# A minibinder interface with a Streptomyces FeS cluster biogenesis domain-containing protein

The target is an FeS cluster biogenesis domain-containing protein from Streptomyces.

Target sequence: MTETLPADVALVLEAVLRKDDPVHLALRRQVPHIRVQGRCTCGCGTAYFDLDTHAVEPAPSGPGTVVAAEVLIFTEDGECPGEVLVFAQGGYLSSLEVCTWSDGTEVTLATAVRSLRPGCQPSCQVEASD

Starting binder sequence: NNHERREIASIVANNIRRRVARFGGKLSHNMILKRVIRLASRFSESDAEKVEEKFKEHGEELSKMSVEEVIKKAISLFLQV

This is the structural model for those sequences.
């Protein structure tokens, strides 16, 4: 039985791990090997990963924890109610986290999927902050 | 694991500081505190509940602080859990 990465997680990881640097290249190769081991209970959709480190090489990001990708979520008004972060630990994908920075608009992983999907509405833009 | 807690807390604090720099007056103390509660939930729901309770206990003190002071205090309270 093959565990399938949830579509929301897979779509967002694909959309945000897009740089042509060695770190993103290695992390993209890891995506087929990760499993969601847990989610935040608050309903935001944050996912924590597990993977077999013998199945795939680590990214050259160092031994600690880094933010491998950080992507802002914008409304068509140009407001930014939140962001998505991808964490890597010891060179391996460790979590996909969703943060809301607005009292009036909650960002969830479902929100991020709509904003990041191919063919999303032109008014929905995601911008890397770093 | 105290090492993991400190490492992630530092990353989250820096993330919050970047958002404060970008959003300024639109980013409330409440949003900062919520972010730290979510940090605690990475470890357990019990940790998130304990952190939230500590924030309530320090509510008057936190309400008088600058944004940077709130960040530091919130992280300090998280690390006490």
């Amino acid at each position: 039985m093959t565990e399938t990465l949830p579509a929301d997680v897979a779509l967002v990881l694909e959309a945000v791990l897009r740089k042509d640097d060695p770190v993103h290249l290695a992390l993209r190769r890891q995506v087929p090997h990760i499993r969601v081991q847990g989610r935040c209970t608050c309903g935001c959709g944050t996912a924590y990963f597990d993977l077999d480190t013998h199945a795939v090489e680590p990214a050259p990001s160092g031994p600690g924890t880094v933010v491998a990708a950080e992507v802002l979520i914008f409304t068509e008004d140009g407001e930014c109610p939140g962001e998505v972060l991808v964490f890597a630990q010891g060179g391996y994908l460790s979590s996909l986290e969703v943060c809301t920075w607005s009292d009036g608009t909650e960002v969830t992983l479902a929100t991020a999927v709509r904003s990041l999907r191919p063919g999303c509405q032109p008014s929905c833009q995601v911008e890397a902050s770093d | 694991n105290n090492h993991e807690r400190r490492e992630i807390a530092s990353i989250v604090a820096n993330n919050i500081r970047r958002r404060v720099a970008r959003f300024g007056g639109k980013l409330s103390h409440n949003m900062i505190l919520k972010r730290v509660i979510r940090l605690a939930s990475r470890f357990s729901e019990s940790d998130a509940e304990k952190v939230e309770e500590k924030f309530k206990e320090h509510g008057e003190e936190l309400s008088k602080m600058s944004v940077e002071e709130v960040i530091k205090k919130a992280i300090s309270l998280f690390l006490q859990v």

All structures and effects on binding described here are computed predictions, not laboratory measurements.

## The interface rim and helix 1

The first step, Ser41→Arg in binder helix 2, is predicted to be helpful. Serine only grazes target Cys40 and Tyr48, and arginine extends this light contact to Thr41, so its longer reach may account for the gain. The variant becomes the parent sequence, the best design so far, on which the next replacement is made.

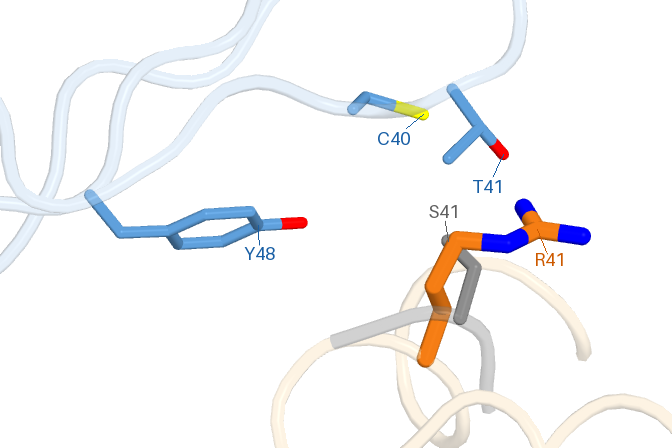
Ser41→Arg beside target Cys40, Thr41 and Tyr48, with the old side chain gray, the new one orange and target residues blue. These views use one predicted model apiece and draw its polar contacts as dashes; the description keeps to bonds found in a majority of the models.

With Phe23→Asn/Ser28→Asn, in helix 1 and the following loop, the modelled interaction gets weaker. Binder Asn28 gains a hydrogen bond to target Asp103, but position 23 no longer rests against target Cys80, and binder Asn15 and Arg19 lose their hold on target Glu70. Removing the aromatic ring may loosen helix 1, although neither replacement is tested alone. Both are dropped.

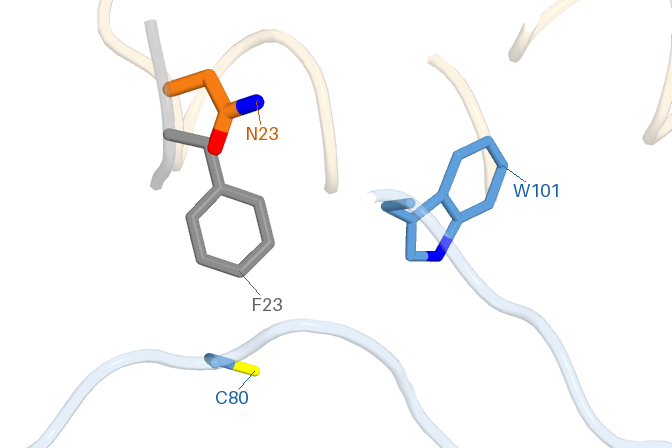
Phe23→Asn with target Cys80 and Trp101.

Arg19→Glu, in helix 1, is predicted to destabilize the complex severely. The parent's arginine forms salt bridges with target Glu70 and Glu83 and lies against Leu72 and Trp101. Glutamate would probably be repelled by this acidic patch, and the variant has no reliably predicted binding position.

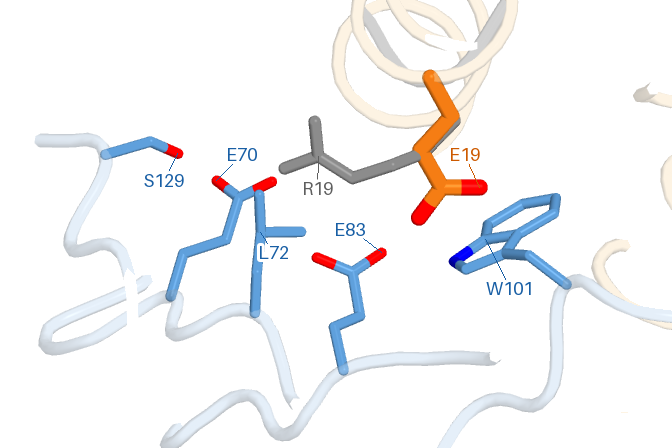
Arg19→Glu laid onto the parent's pose, with target Glu70, Leu72, Glu83 and Trp101.

## Helix 2 opposite target Thr46 and Trp101

The Met31→Ala/Arg38→His variant, altered twice in helix 2, is expected to be a much stronger binder. Ala31 still touches target Trp101 but gives up Ser102, while His38 packs against target Thr46, to which arginine donated a hydrogen bond. In the binder loop, Lys26 gains a salt bridge to target Glu79 and Ser28 a hydrogen bond to target Asp103. Shorter side chains may let this region settle more snugly, but the credit cannot be divided. Both replacements enter the parent sequence.

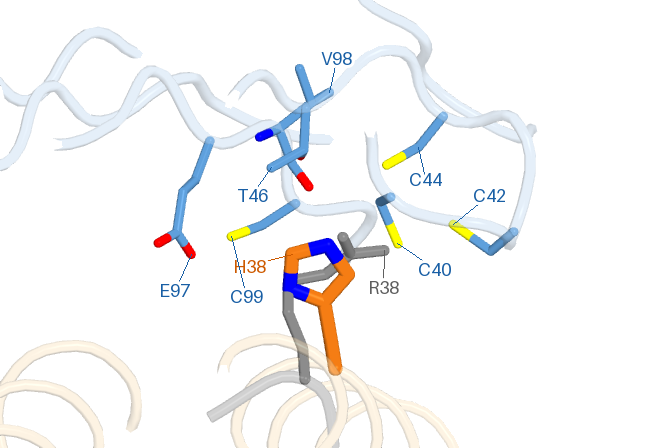
Arg38→His among target Cys40, Cys42, Cys44, Thr46 and Glu97.

His38→Ser is predicted to be very harmful. Serine loses the packing against target Thr46 and finds no lasting contact in its place, which suggests that it is too small to fill the space occupied by the imidazole ring. Histidine stays.

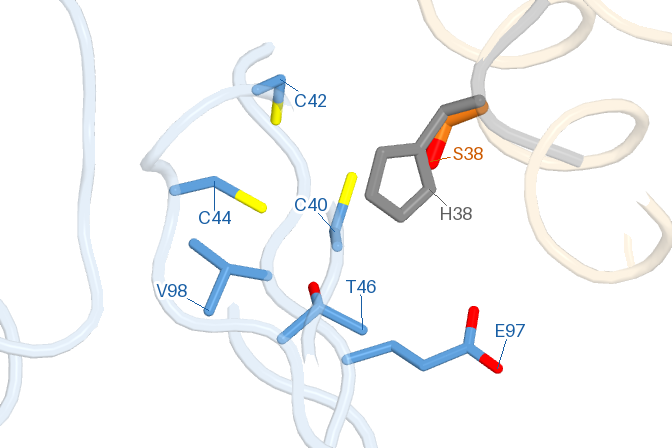
His38→Ser near target Cys44, Thr46 and Glu97.

## Helices 1 and 2 along the target strands

The next step, Arg19→Met/Arg35→Leu, makes the modelled interaction far weaker. Methionine in helix 1 cannot supply the salt bridges to target Glu70 and Glu83, and leucine in helix 2 is shorter than the arginine that lies across target Cys99 and Trp101. No dependable complex emerges, and either replacement could be responsible.

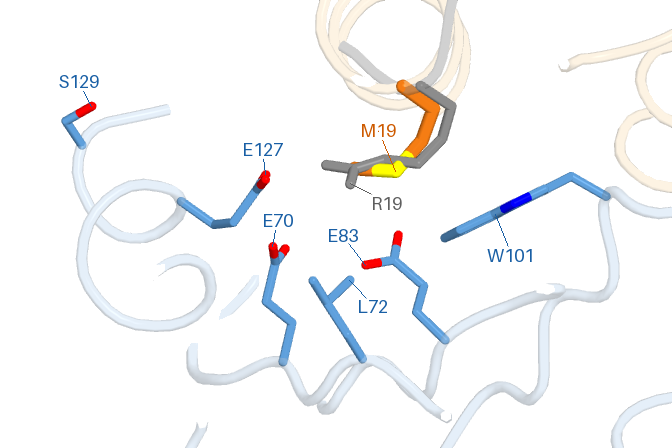
Arg19→Met facing target Glu70, Leu72, Glu83 and Trp101.

In helix 2, Arg42→Val is predicted to destabilize the complex greatly. Arginine leans on target Tyr48, hydrogen-bonds to Ser95 and pairs with Glu97. A short, branched hydrocarbon offers neither that reach nor those polar groups, which probably explains why the binder's placement becomes uncertain.

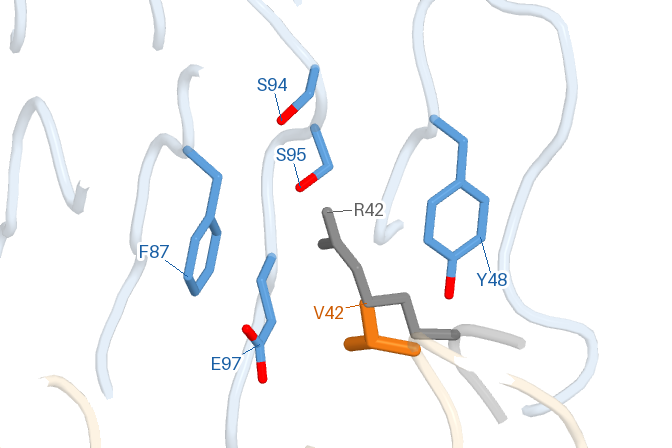
Arg42→Val with target Tyr48, Ser95 and Glu97.

Ile11→Tyr, in helix 1, is expected to give a much weaker binder. Isoleucine sits against target Thr65, whereas tyrosine also reaches Val66 and Val67 and hydrogen-bonds to the Thr65 backbone. Meanwhile, binder Glu7 loses its bond to the side chain of that threonine. The large ring may crowd the site, but the contacts alone do not explain so large a penalty.

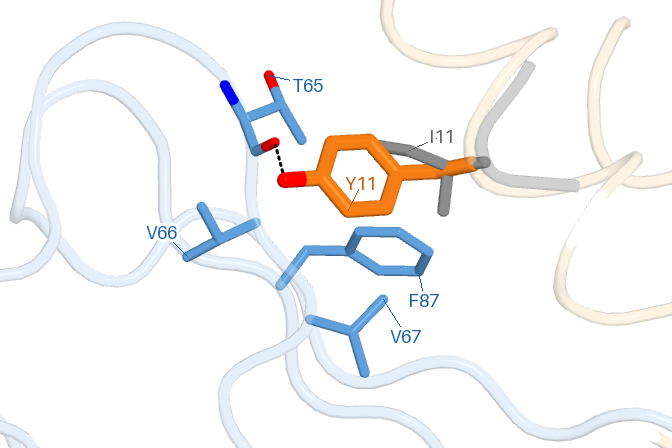
Ile11→Tyr beside target Thr65, Val66, Val67 and Phe87.

Arg35→Ile, in helix 2, is predicted to be highly harmful. The parent's arginine covers target Cys99 and Trp101, and with isoleucine the binder cannot be placed reliably. A guanidinium group can interact favorably with a tryptophan ring, so hydrophobicity alone may be insufficient here. The parent sequence remains the one with Ala31, His38 and Arg41.

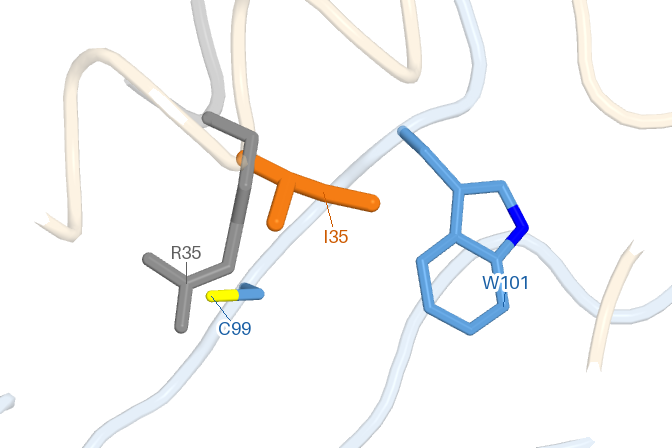
Arg35→Ile opposite target Cys99 and Trp101.

## The start of helix 2

Ala31→Val is predicted to stabilize the complex. Where alanine meets only target Trp101, valine also contacts Ser102 and Asp103 in the same loop. This fuller packing appears to outweigh the loss of the salt bridge between binder Lys26 and target Glu79, and valine is carried forward.

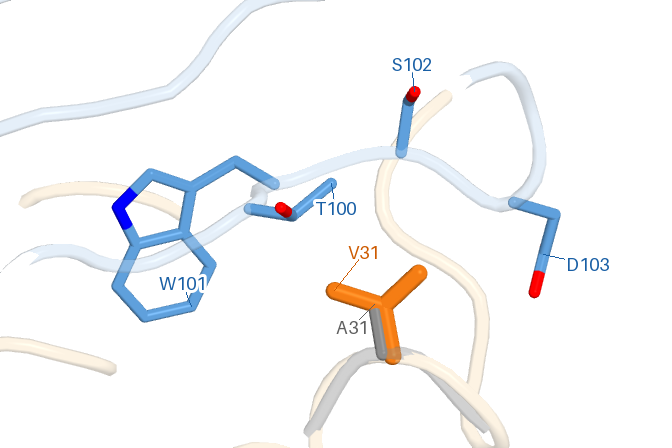
Ala31→Val against target Trp101, Ser102 and Asp103.

When Val31→Met restores the starting residue, the modelled interaction gets weaker. Methionine contacts target Trp101 and Ser102 but not Asp103. Binder Ser28 and Asn30 also lose their hydrogen bonds to that aspartate, and binder Ile16 parts from the tryptophan. The longer side chain may hold its neighbors away from the target loop, and the parent sequence keeps valine.

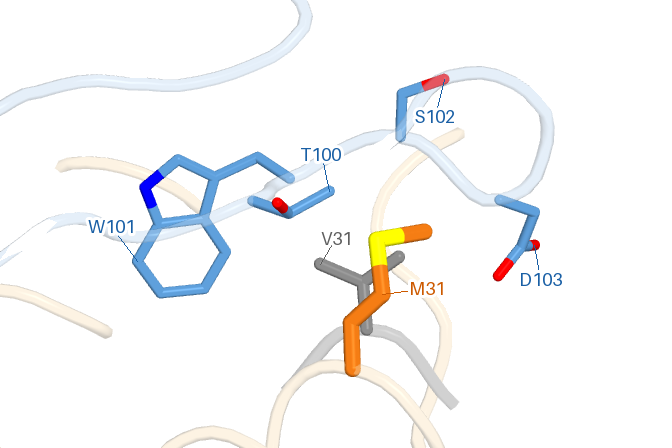
Val31→Met against target Trp101, Ser102 and Asp103.

## Positions across the three helices

Ser46→Lys, in helix 3, is predicted to be harmless but brings no gain. Neither side chain stays in contact with the target, so the added charge presumably has little to act on. The replacement is not adopted.

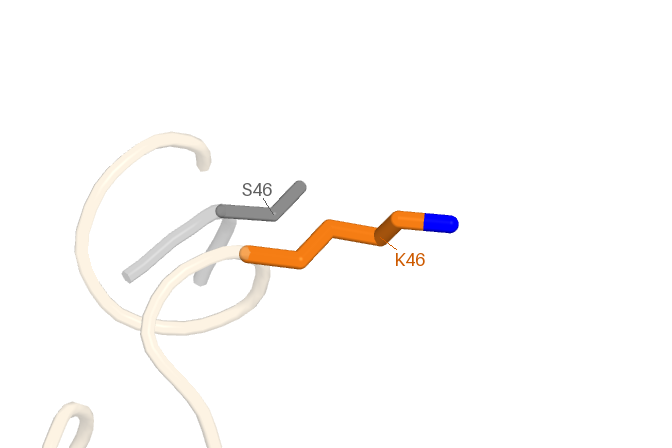
Ser46→Lys, with no target residue near enough to be drawn.

Arg35→Ile, now made in the parent sequence containing Val31, is again predicted to destabilize the complex sharply. Without the arginine over target Cys99 and Trp101, no trustworthy arrangement is found. Better packing one helical turn away apparently cannot compensate.

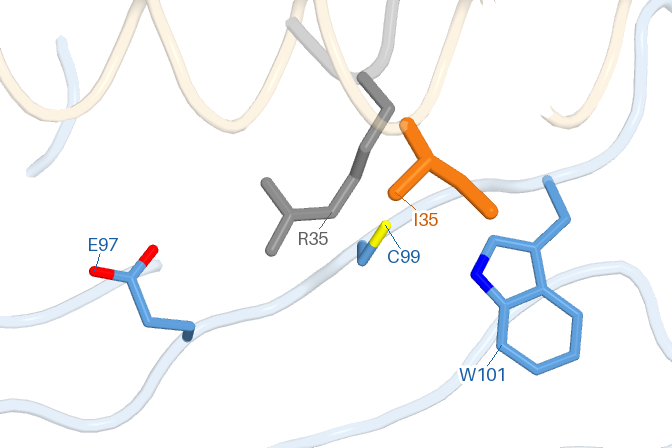
Arg35→Ile with target Glu97, Cys99 and Trp101.

After Glu7→Gln in helix 1, the modelled interaction is essentially unchanged. Glutamine keeps the packing and the backbone hydrogen bond at target Thr65, loses the bond to its side chain and adds contact with Gly64. A negative charge therefore seems unnecessary here, although the parent retains glutamate.

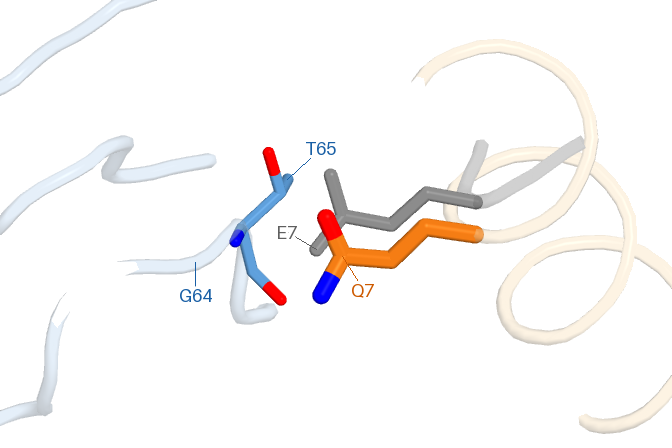
Glu7→Gln next to target Gly64 and Thr65.

A far weaker binder is expected from Arg35→Tyr. Arginine's packing against target Cys99 and Trp101 gives way to a poorly defined complex. Aromatic rings often pair well with tryptophan, but tyrosine may lack the flexibility or the charged end that this helix 2 site needs.

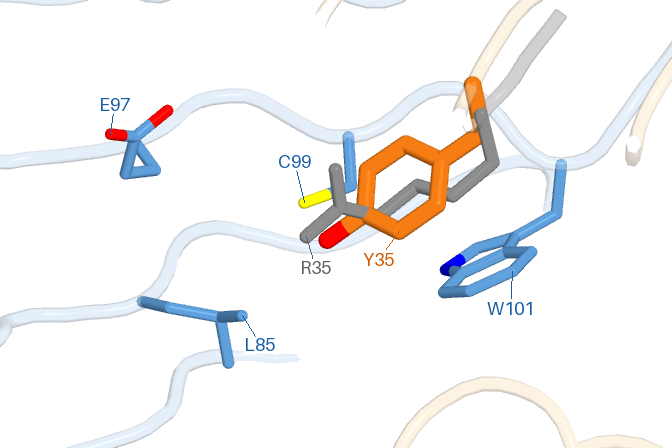
Arg35→Tyr near target Leu85, Glu97, Cys99 and Trp101.

Arg41→Lys, in helix 2, is predicted to be harmless. Lysine remains against target Cys40 but loses Cys42. Elsewhere, binder Arg19 gains a hydrogen bond to target Ser129, and binder Phe23 meets target Phe74. Either long, basic side chain seems acceptable, and arginine is kept.

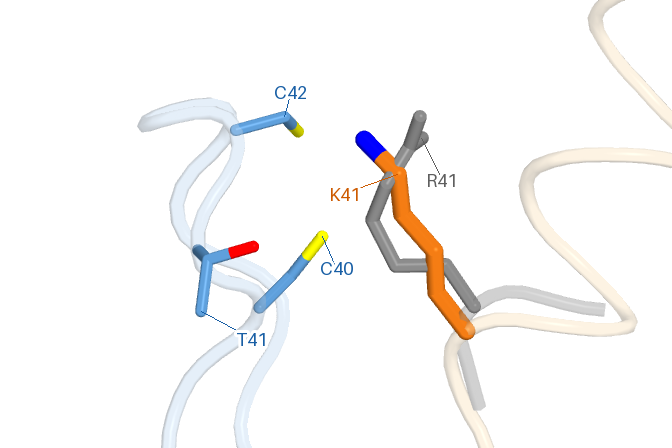
Arg41→Lys beside target Cys40, Thr41 and Cys42.

With Arg19→Ser/Ser28→Gln, in helix 1 and the loop, the modelled interaction gets much weaker. The step removes the arginine that bridges target Glu70 and Glu83 and the serine that bonds to target Asp103, leaving no convincing binding geometry. Losing arginine is the likelier cause, given the other variants at position 19, but the effects are not separated.

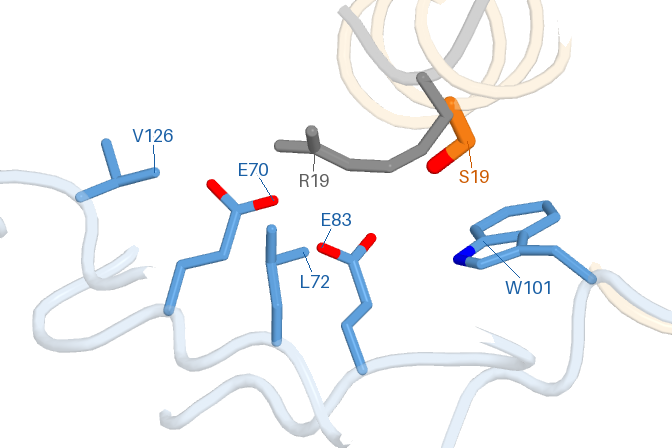
Arg19→Ser facing target Glu70, Leu72, Glu83 and Trp101.

The helix 1 variant Asn15→Gln is expected to bind about as well as its parent. Asparagine hydrogen-bonds to target Glu70 and Glu83 and touches Trp101. Glutamine gives up Glu70 but adds packing against target Glu83 and Leu85, apparently an even trade. Asparagine remains.

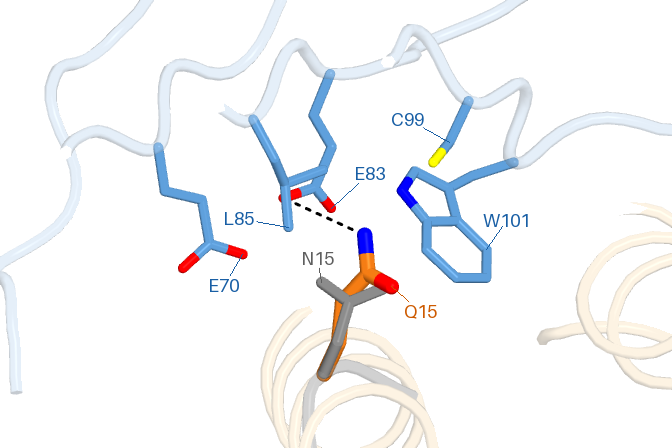
Asn15→Gln among target Glu70, Glu83, Leu85 and Trp101.

Arg35→Lys is predicted to be very harmful, and it is not carried forward. Lysine preserves both the positive charge and the packing against target Cys99 and Trp101, so the contacts do not explain the loss. Taken with the isoleucine and tyrosine variants, the result suggests a need for arginine's flat guanidinium group on a long, flexible chain.

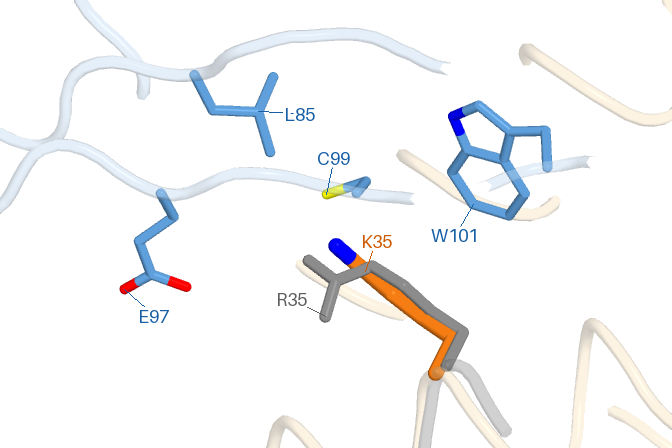
Arg35→Lys near target Leu85, Glu97, Cys99 and Trp101.

## The whole interface

The best design of the series carries Met31→Val/Arg38→His/Ser41→Arg and is expected to be a much stronger binder than the starting sequence.

Final binder sequence: NNHERREIASIVANNIRRRVARFGGKLSHNVILKRVIHLARRFSESDAEKVEEKFKEHGEELSKMSVEEVIKKAISLFLQV

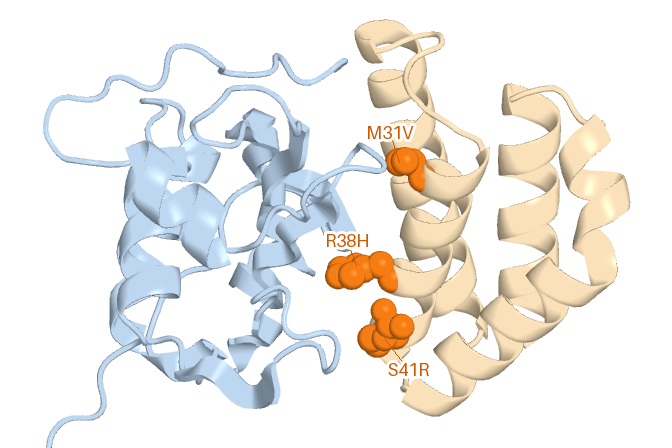
The final complex, with the target pale blue, the binder pale orange and the side chains that differ from the start as orange spheres.

The predictions favor a binder anchored by arginines: Arg19 at the acidic patch of target Glu70 and Glu83, Arg35 over target Cys99 and Trp101, and Arg42 beside target Tyr48 and Ser95. Every tested variant lacking one of them is predicted to bind far more weakly, even with lysine at position 35.

Around these anchors, the predictions favor side chains of fitting size: histidine at binder position 38 against target Thr46, valine at 31 against the target loop from Trp101 to Asp103, and isoleucine at 11 against target Thr65. Keeping binder Phe23 and Ser28 is also favored, although they are changed only in paired replacements. Position 41 suits arginine or lysine, positions 7 and 15 tolerate glutamine, and position 46 tolerates lysine. The changes to avoid are removing an anchoring arginine, shrinking position 38 to serine, and placing tyrosine at 11 or methionine at 31.